# Fitting a minibinder to a MADF domain from Macrosiphum euphorbiae

A single phenylalanine, the only one in the target sequence, sits on a helix flanked by arginines, with a tryptophan two turns away. The target is a MADF domain-containing protein from Macrosiphum euphorbiae, and the binder is a helical miniprotein of 93 residues. All structures and outcomes here are model predictions, and none has been checked by experiment.

Target sequence: MDLEMLIELVRERKCLYNMSEKNYSDHQLKENLWREIASTLKQPVENCKKSWTNLRDAFRRAAKKSVTKSGQKSKNIKKMEI

Starting binder: MAIDLEKVLDAALGMSPEQRAQMIREIVRGARTKDAYQQAFVYLLAFFAVLLRKLRKLAKSDTPEAKRKRKEYKQELSNLTGAIAAVLEALDQ

This is the structural model for those sequences.
Amino acid sequence: MDLEMLIELVRERKCLYNMSEKNYSDHQLKENLWREIASTLKQPVENCKKSWTNLRDAFRRAAKKSVTKSGQKSKNIKKMEI
Amino acid sequence: MAIDLEKVLDAALGMSPEQRAQMIREIVRGARTKDAYQQAFVYLLAFFAVLLRKLRKLAKSDTPEAKRKRKEYKQELSNLTGAIAAVLEALDQ
Repeated sequence: MDLEMLIELVRERKCLYNMSEKNYSDHQLKENLWREIASTLKQPVENCKKSWTNLRDAFRRAAKKSVTKSGQKSKNIKKMEI
Repeated sequence: MAIDLEKVLDAALGMSPEQRAQMIREIVRGARTKDAYQQAFVYLLAFFAVLLRKLRKLAKSDTPEAKRKRKEYKQELSNLTGAIAAVLEALDQ
């Protein structure tokens, strides 16, 4: 999956992450936005959502692991060695 | 700080590494609400992707200038990882 493209597509759709806007509990709207992203990436919606979640988790792990070991990372984010 | 992050991201591509590092610190320091932290996360992540692409393009060159730039981008990506993690910690509060 092209993670750089995923990031940009999400950034363009503020409704996916700007929680101050009204009706962002609107599952239909969010599903439609994810369908647009999935169509562009030619990936299932579930894969796009999961990749986004894994991306967040990878940053949490990479920041903590930079103190302990080099080289360990999830496969969704390129690890910075130094 | 209450800034237009889209305008800042567009301008950041022309900045020096030190200027970008200062901008990133100000974005993180200026975020005060959950919405600001969420917006900061997405913008910093987009910036990470841009720097990573630039690093990949330089991986094909062996000139001393390319090696120096790769080292600079790696330092920026390392600092940016820390900033992104800090934003995620704030979102988890």

At the start, the binder's third helix lies across target Ile7, Tyr17, Trp52, Leu55 and Phe59, while its fourth reaches target Phe59, Arg60 and Ala63. Each mutant is built from the best design so far, called the reference, and compared with it. Headings name changes to the binder.

## Leucine 80 to valine, glycine 82 to arginine

This pair is computed to be about neutral, so the starting design remains the reference. Neither position, both in the fourth helix, holds a steady target contact before or after, which may explain the indifference.

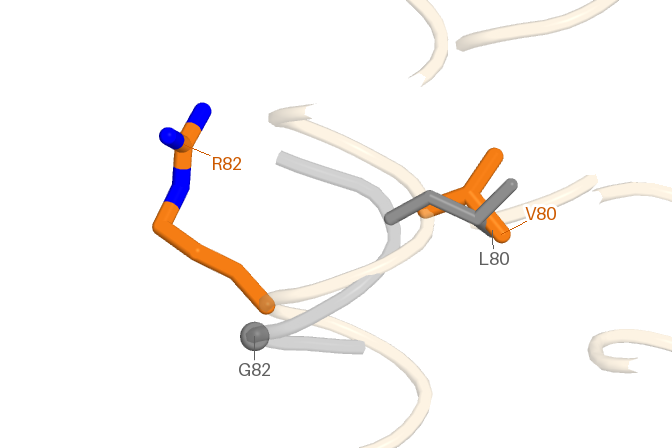
Leucine 80 to valine and glycine 82 to arginine, with old side chains gray and new ones orange; target residues, blue in these close-ups, are too distant to be drawn here. Only one of the repeated predictions is pictured each time, with dashes for its possible hydrogen bonds; the description keeps to bonds found in a majority of the models.

## Aspartate 4 to threonine, isoleucine 84 to glycine

Together these changes are computed to be favorable, and the mutant becomes the reference. Binder position 4, in the opening loop, has no steady contact either way. Binder Ile84 rests on target Phe59, whereas glycine only grazes Phe59 and Ala63. The binder shifts, bringing its Leu5 against target Glu8 and Arg11, though its Phe41 leaves target Trp52. Removing bulk may let the helices settle differently, but neither change is tested alone.

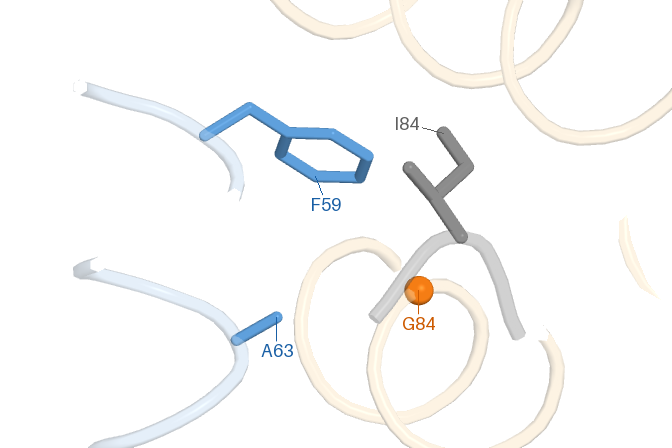
Isoleucine 84 to glycine, beside target Phe59 and Ala63.

## Leucine 45 to glycine, alanine 46 to glutamine, phenylalanine 48 to glutamate

The mutant is computed to be strongly unfavorable and is dropped. In the reference, binder Leu45 nestles among target Trp52, Leu55, Arg56 and Phe59, binder Phe48 covers target Leu55, Ala58 and Phe59, and binder Ala46 skims target Ile7. The mutant has no reliable placement. Glycine probably leaves a cavity, while glutamate puts a charge against a greasy surface.

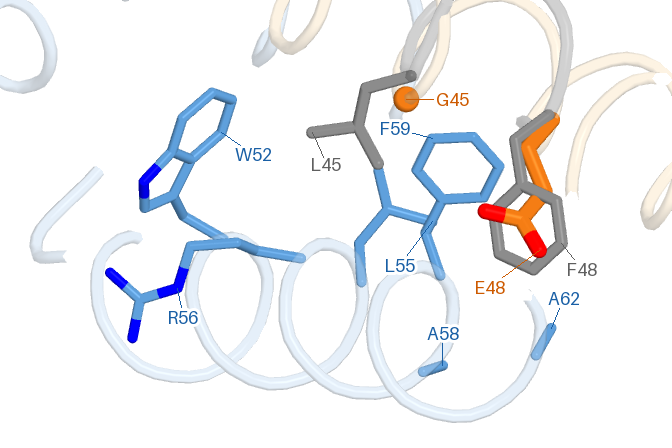
Leucine 45 to glycine and phenylalanine 48 to glutamate, laid onto the reference pose near target Trp52, Leu55 and Phe59.

## Phenylalanine 41 to asparagine, alanine 85 to proline

The computed effect is highly unfavorable, and the reference stands. Binder Phe41 lies against target Arg56, Phe59, Arg60 and Ile82, and binder Ala85 meets target Ala63. With both changed, the predicted arrangement becomes uncertain. Asparagine lacks the ring's broad nonpolar face and proline disrupts helical hydrogen bonding, so either could be responsible.

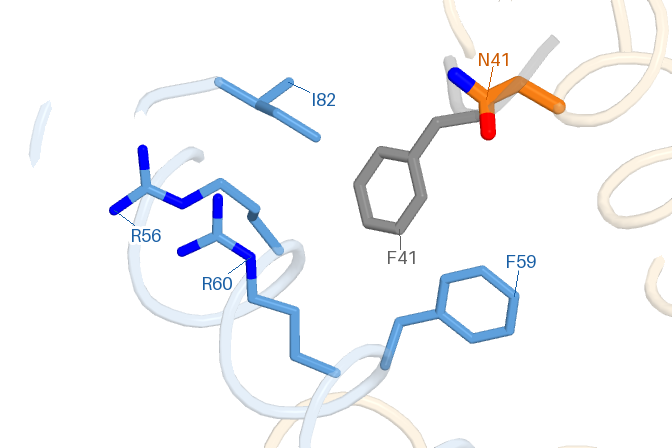
Phenylalanine 41 to asparagine, overlaid on the reference pose with target Arg56, Phe59, Arg60 and Ile82.

## Leucine 44 to valine, threonine 81 to valine, glycine 84 to phenylalanine

This combination is set aside, being computed to be very unfavorable. All three binder positions border target Phe59 in the reference, with binder Thr81 also touching target Ala62. No dependable complex emerges. A ring at position 84 may crowd the close approach that glycine allows, and valine may not reach as far as Leu44.

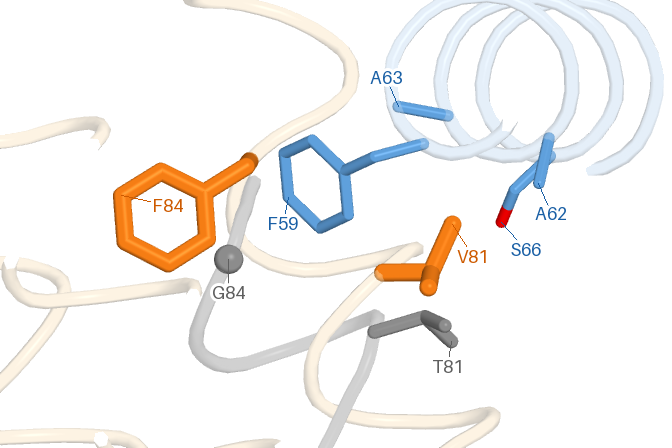
Threonine 81 to valine and glycine 84 to phenylalanine, near target Phe59, Ala62 and Ala63.

## Glutamine 38 to glutamate, valine 50 to leucine, lysine 74 to tyrosine

These changes are computed to be favorable, and all are carried forward. Binder Glu38 stays against target Asn18 but gives up glutamine's hydrogen bond to the target Met19 backbone. Binder Leu50 touches target Glu4 more lightly than valine does. Binder Tyr74 gains a contact with target Lys78, where the lysine has none. Replacing a positive charge with a ring that can lie along a lysine's carbon chain may help, though the credit cannot be divided.

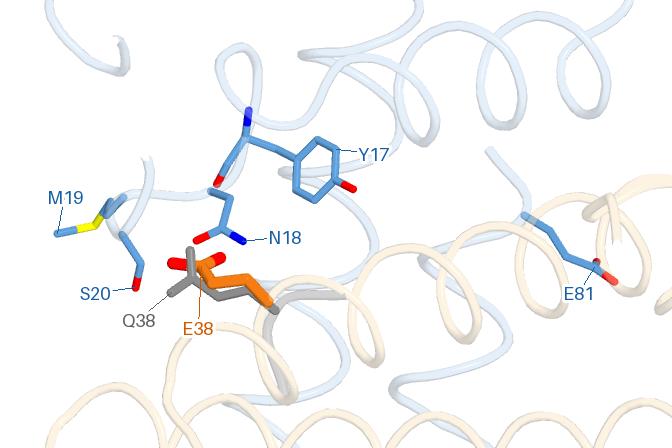
Glutamine 38 to glutamate, beside target Tyr17, Asn18 and Met19.

## Leucine 52 to valine, leucine 77 to phenylalanine

The pair is computed to make little difference and is not kept. Binder position 52 trades a glancing contact with target Leu55 for packing on target Ile82. Binder Phe77 keeps leucine's contact with target Ile77 and adds target Ala62, but binder Thr81 loses target Phe59. The gains and losses may cancel.

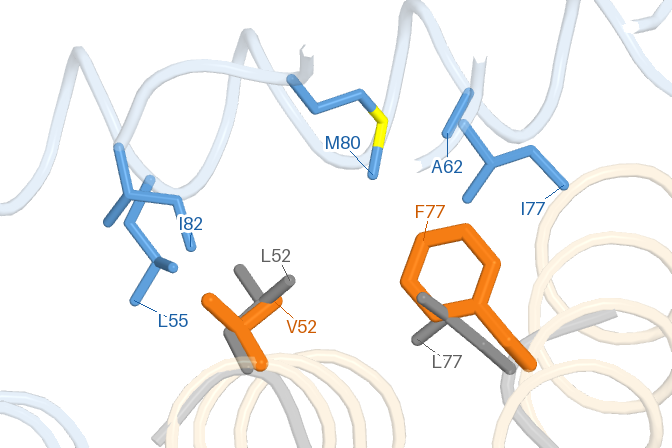
Leucine 77 to phenylalanine and leucine 52 to valine, with target Leu55, Ala62, Ile77 and Ile82.

## Leucine 45 to phenylalanine, threonine 81 to arginine

A large unfavorable effect is computed, leaving the reference in place. Binder Leu45 and Thr81 both touch target Phe59, and their larger replacements yield no trustworthy pose. Phenylalanine is hydrophobic like leucine, but its rigid ring may not fit between target Trp52 and Phe59. Arginine also brings positive charge toward an arginine-rich target helix.

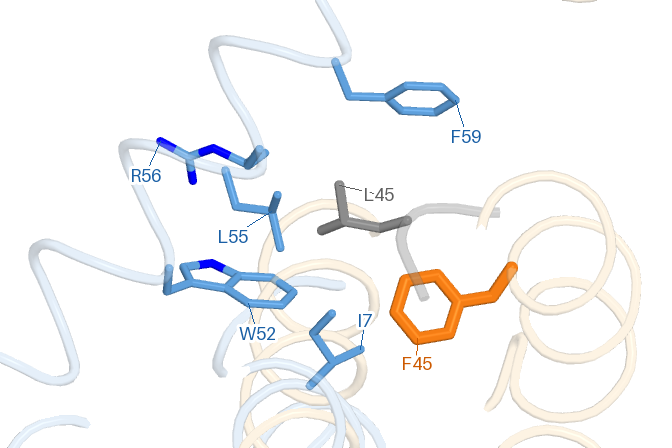
Leucine 45 to phenylalanine, superimposed on the reference pose among target Ile7, Trp52, Leu55 and Phe59.

## Tyrosine 74 to phenylalanine, glycine 84 to asparagine

This mutant is computed to be markedly unfavorable and is discarded. Its position on the target cannot be assigned with confidence. Binder Tyr74, which leans on target Lys78, loses only a hydroxyl, while position 84 gains a polar side chain beside target Phe59 and Ala63. Crowding at 84 would fit the results with isoleucine and phenylalanine too, but remains an inference.

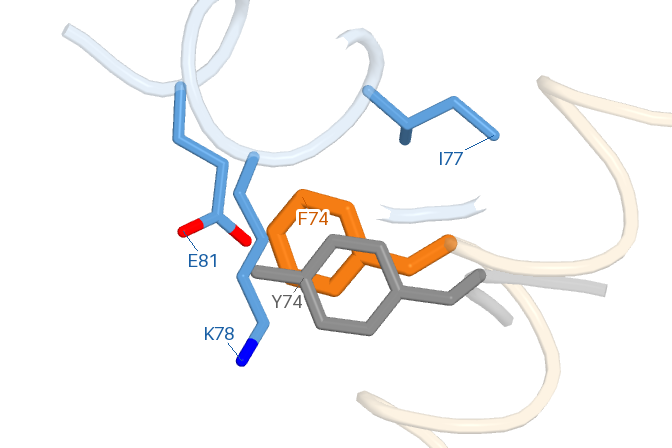
Tyrosine 74 to phenylalanine, laid onto the reference pose near target Ile77, Lys78 and Glu81.

## Alanine 2 to arginine, valine 42 to leucine

A new reference results, as the pair is computed to be favorable. Binder position 2 has no steady contact before or after. Binder Leu42 keeps valine's partners, target Arg11, Tyr17 and Trp52, and its extra carbon may fill the space among them better. Nearby, binder Glu38 gains a hydrogen bond to target Asn18, and binder Gln39 one to target Arg11.

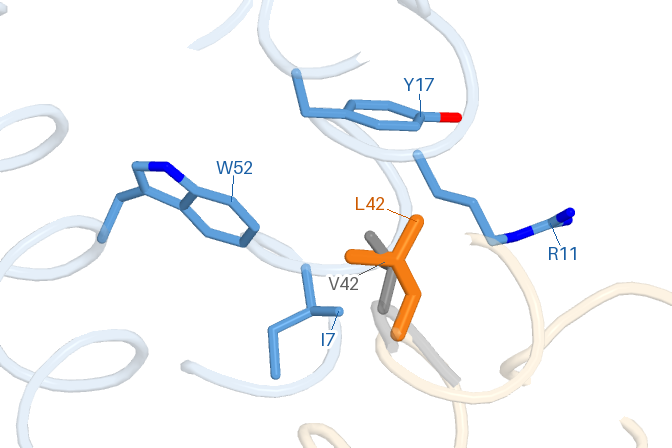
Valine 42 to leucine, among target Arg11, Tyr17 and Trp52.

## Glutamate 38 to asparagine, phenylalanine 41 to tryptophan, leucine 88 to phenylalanine

The three are computed to be strongly unfavorable together and are not retained. Binder Asn38 still hydrogen-bonds to target Asn18 and now leans on target Tyr17. Binder Trp41 keeps target Arg56 but exchanges target Phe59 and Arg60 for Trp52. Binder Phe88 spreads from target Arg60 onto Phe59 and Ala63, while binder Leu45 loses target Arg56. The larger rings may disturb the central packing despite making new contacts.

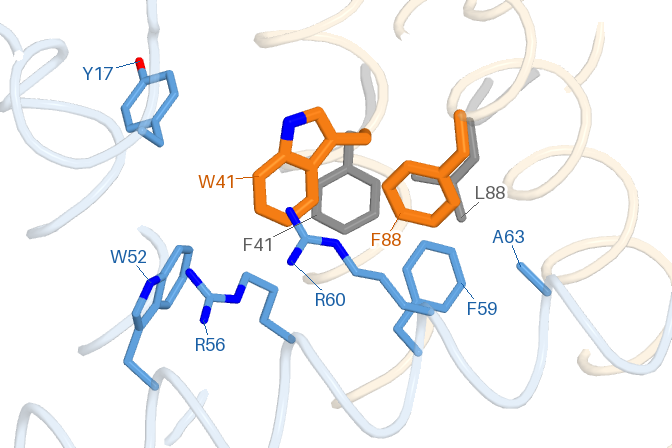
Phenylalanine 41 to tryptophan and leucine 88 to phenylalanine, with target Trp52, Arg56, Phe59 and Arg60.

## Leucine 5 to alanine, leucine 45 to phenylalanine, arginine 53 to asparagine

The reference is unchanged, because this set is computed to be very unfavorable. Binder Leu5 normally covers target Ile7 and Glu8, and binder Arg53 forms a salt bridge with target Glu4. Shortening both probably weakens those contacts, while the ring may again crowd Leu45's pocket by target Trp52. The prediction settles on no clear pose.

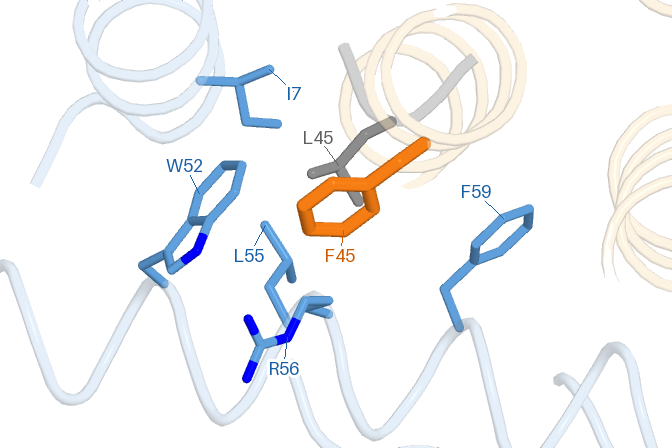
Leucine 45 to phenylalanine, near target Ile7, Trp52, Leu55 and Phe59.

## Glutamate 38 to proline, phenylalanine 41 to valine, leucine 80 to phenylalanine

Here the computed outcome is unfavorable by a wide margin, and nothing is kept. The mutant cannot be placed reliably. Proline cannot supply binder Glu38's hydrogen bond to target Asn18, and valine is probably too short to span target Arg56, Phe59 and Arg60 as Phe41 does. Binder Leu80, which now rests on target Phe59, grows bulkier as well.

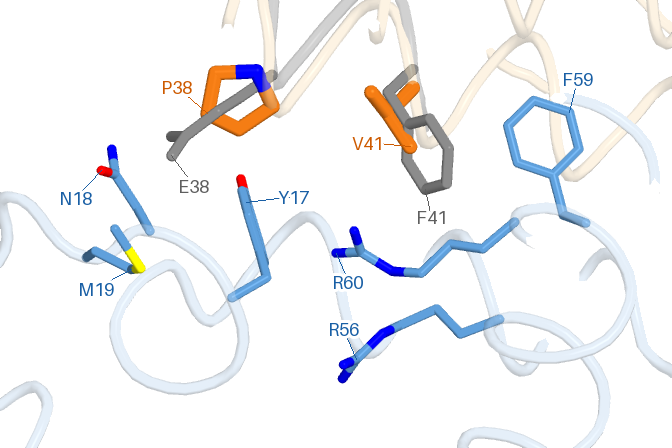
Glutamate 38 to proline and phenylalanine 41 to valine, with target Asn18, Arg56, Phe59 and Arg60.

## Threonine 4 to tyrosine, leucine 80 to phenylalanine

These changes are computed to be highly unfavorable and are left behind. Binder Thr4 brushes target Glu8 and Arg11, and tyrosine brushes only Glu8. Binder Phe80 makes slighter contact with target Phe59 than leucine does, suggesting that a ring fits poorly there. Such modest differences do not fully explain so large a drop.

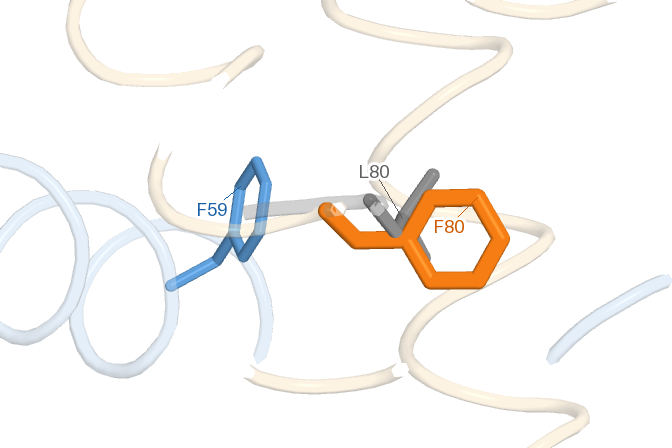
Leucine 80 to phenylalanine, beside target Phe59.

## Leucine 45 to histidine, alanine 46 to phenylalanine, glycine 82 to alanine

The mutant, computed to be severely unfavorable, does not replace the reference. No convincing docked structure is found. Histidine puts a polar ring into binder Leu45's largely nonpolar pocket, and phenylalanine may be too large where binder Ala46 meets target Ile7. Binder Gly82 only skims target Ser66, so its change seems the least likely cause.

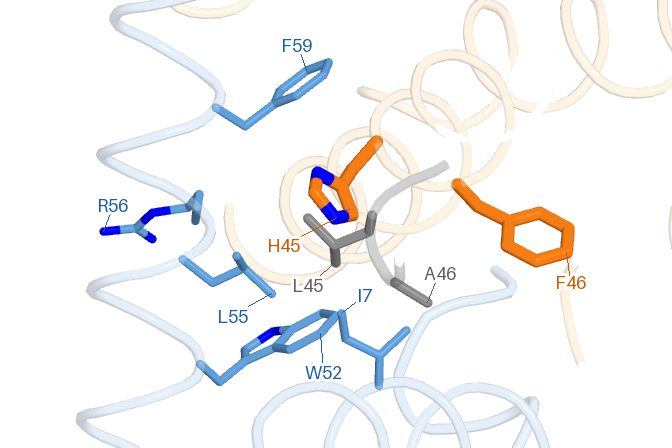
Leucine 45 to histidine and alanine 46 to phenylalanine, near target Ile7, Trp52, Leu55 and Phe59.

## Isoleucine 3 to proline, glutamate 6 to lysine, tyrosine 43 to isoleucine

This trio is computed to be favorable and becomes the reference. Where binder Ile3 grazes target Arg11, Pro3 hydrogen-bonds to it through the backbone. Binder Lys6 comes lightly against target Glu8, whereas Glu6 has no steady contact, and position 43 gives up its faint touch on target Arg11. Binder Arg2 and Leu5 now pack against that arginine. Proline may stiffen the loop in a useful shape, and lysine may suit the acidic target helix.

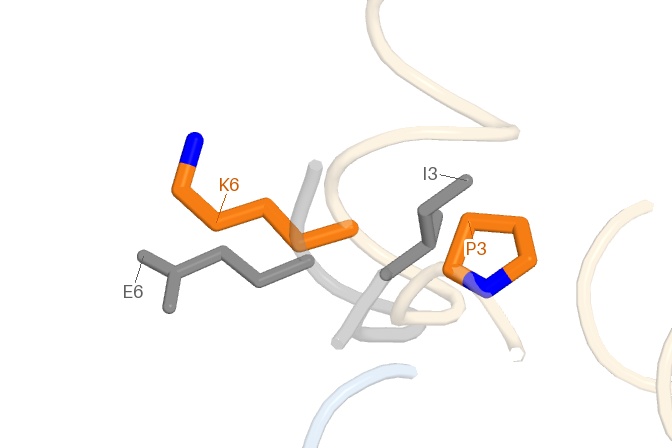
Isoleucine 3 to proline and glutamate 6 to lysine, with no target residue near enough to be drawn.

## Glutamine 39 to aspartate, alanine 83 to glutamate

The computed result is essentially neutral, so the reference is retained. Binder Gln39 hydrogen-bonds to target Arg11 and Tyr17, whereas aspartate forms a salt bridge with Arg11 alone, apparently an even trade. Binder position 83 has no steady target contact in either form.

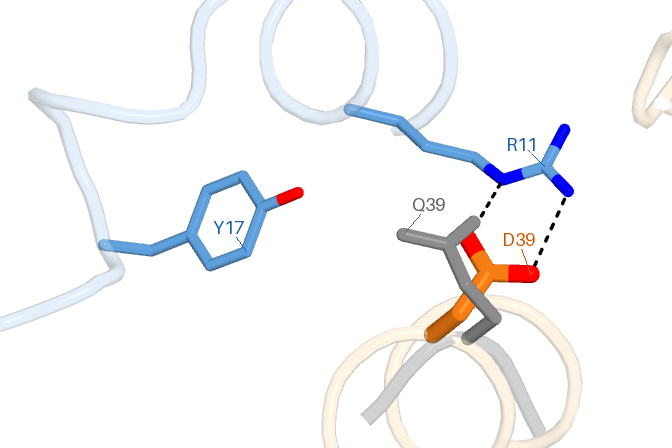
Glutamine 39 to aspartate, beside target Arg11 and Tyr17.

## Leucine 5 to glutamine, leucine 42 to tyrosine, threonine 81 to phenylalanine

These changes are computed to be strongly unfavorable and are not adopted. Binder Gln5 gains a hydrogen bond to target Arg11 but loses target Ile7 and the backbone hydrogen bond to target Glu8. Binder Arg2 and Pro3 lose their contacts with target Arg11. Binder Tyr42 and Phe81 keep their predecessors' partners, so any cost of their bulk is not evident from the contacts.

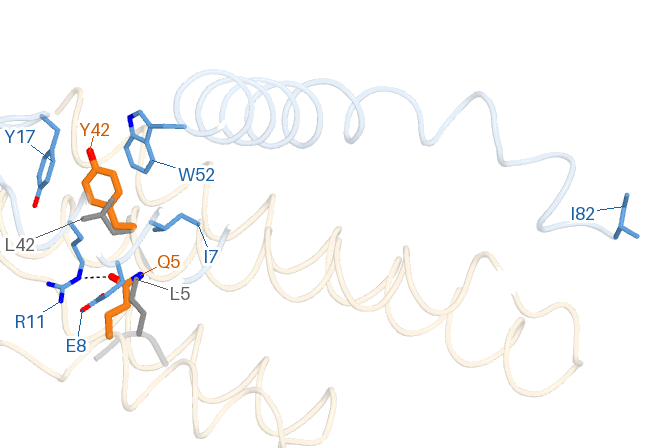
Leucine 42 to tyrosine and leucine 5 to glutamine, with target Ile7, Glu8, Arg11, Tyr17 and Trp52.

## The resulting design

The best design overall is the mutant that introduces Pro3, Lys6 and Ile43. It also inherits Arg2, Thr4, Glu38, Leu42, Leu50, Tyr74 and Gly84. It is computed to be far more favorable than the start, with a confidently predicted interface.

Final binder: MRPTLKKVLDAALGMSPEQRAQMIREIVRGARTKDAYEQAFLILLAFFALLLRKLRKLAKSDTPEAKRKRKEYYQELSNLTGAGAAVLEALDQ

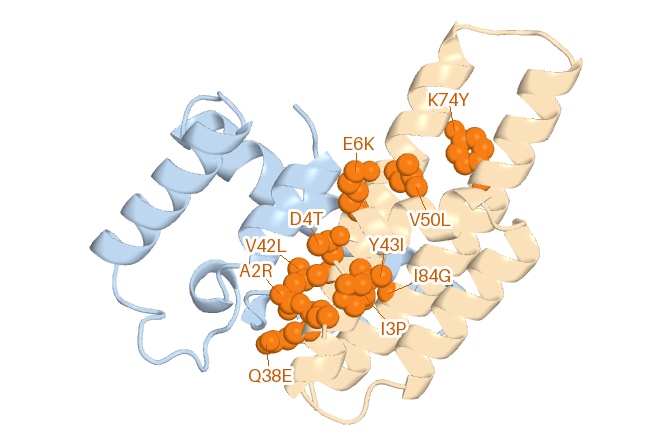
The final complex, with the target pale blue, the binder pale orange and side chains that differ from the start as orange spheres.

## What this target wants from a binder

The predictions favor a closely fitted nonpolar center. Binder Leu45 sits among target Ile7, Trp52, Leu55 and Phe59, with binder Phe41 and Phe48 flanking target Phe59 and binder Leu42 meeting target Arg11, Tyr17 and Trp52. Every mutant that replaces Leu45 or Phe41 fares much worse, whether the replacement is smaller, larger or more polar. Along the fourth helix, the favored residues near target Phe59 are compact: leucine at 80, threonine at 81 and glycine at 84.

Around that center, the favored design pairs binder Arg53 with target Glu4 and binder Asp35 with target Lys14. It places hydrogen-bonding side chains at 38 and 39, toward target Asn18 and Arg11, and lays binder Pro3 and Leu5 against the target's first helix.

The predictions argue against new rings at binder positions 42, 45, 80, 81 and 84, polar groups in the nonpolar center, and proline within the contacting helices. Because every mutant carries several changes, these preferences for individual positions remain inferences.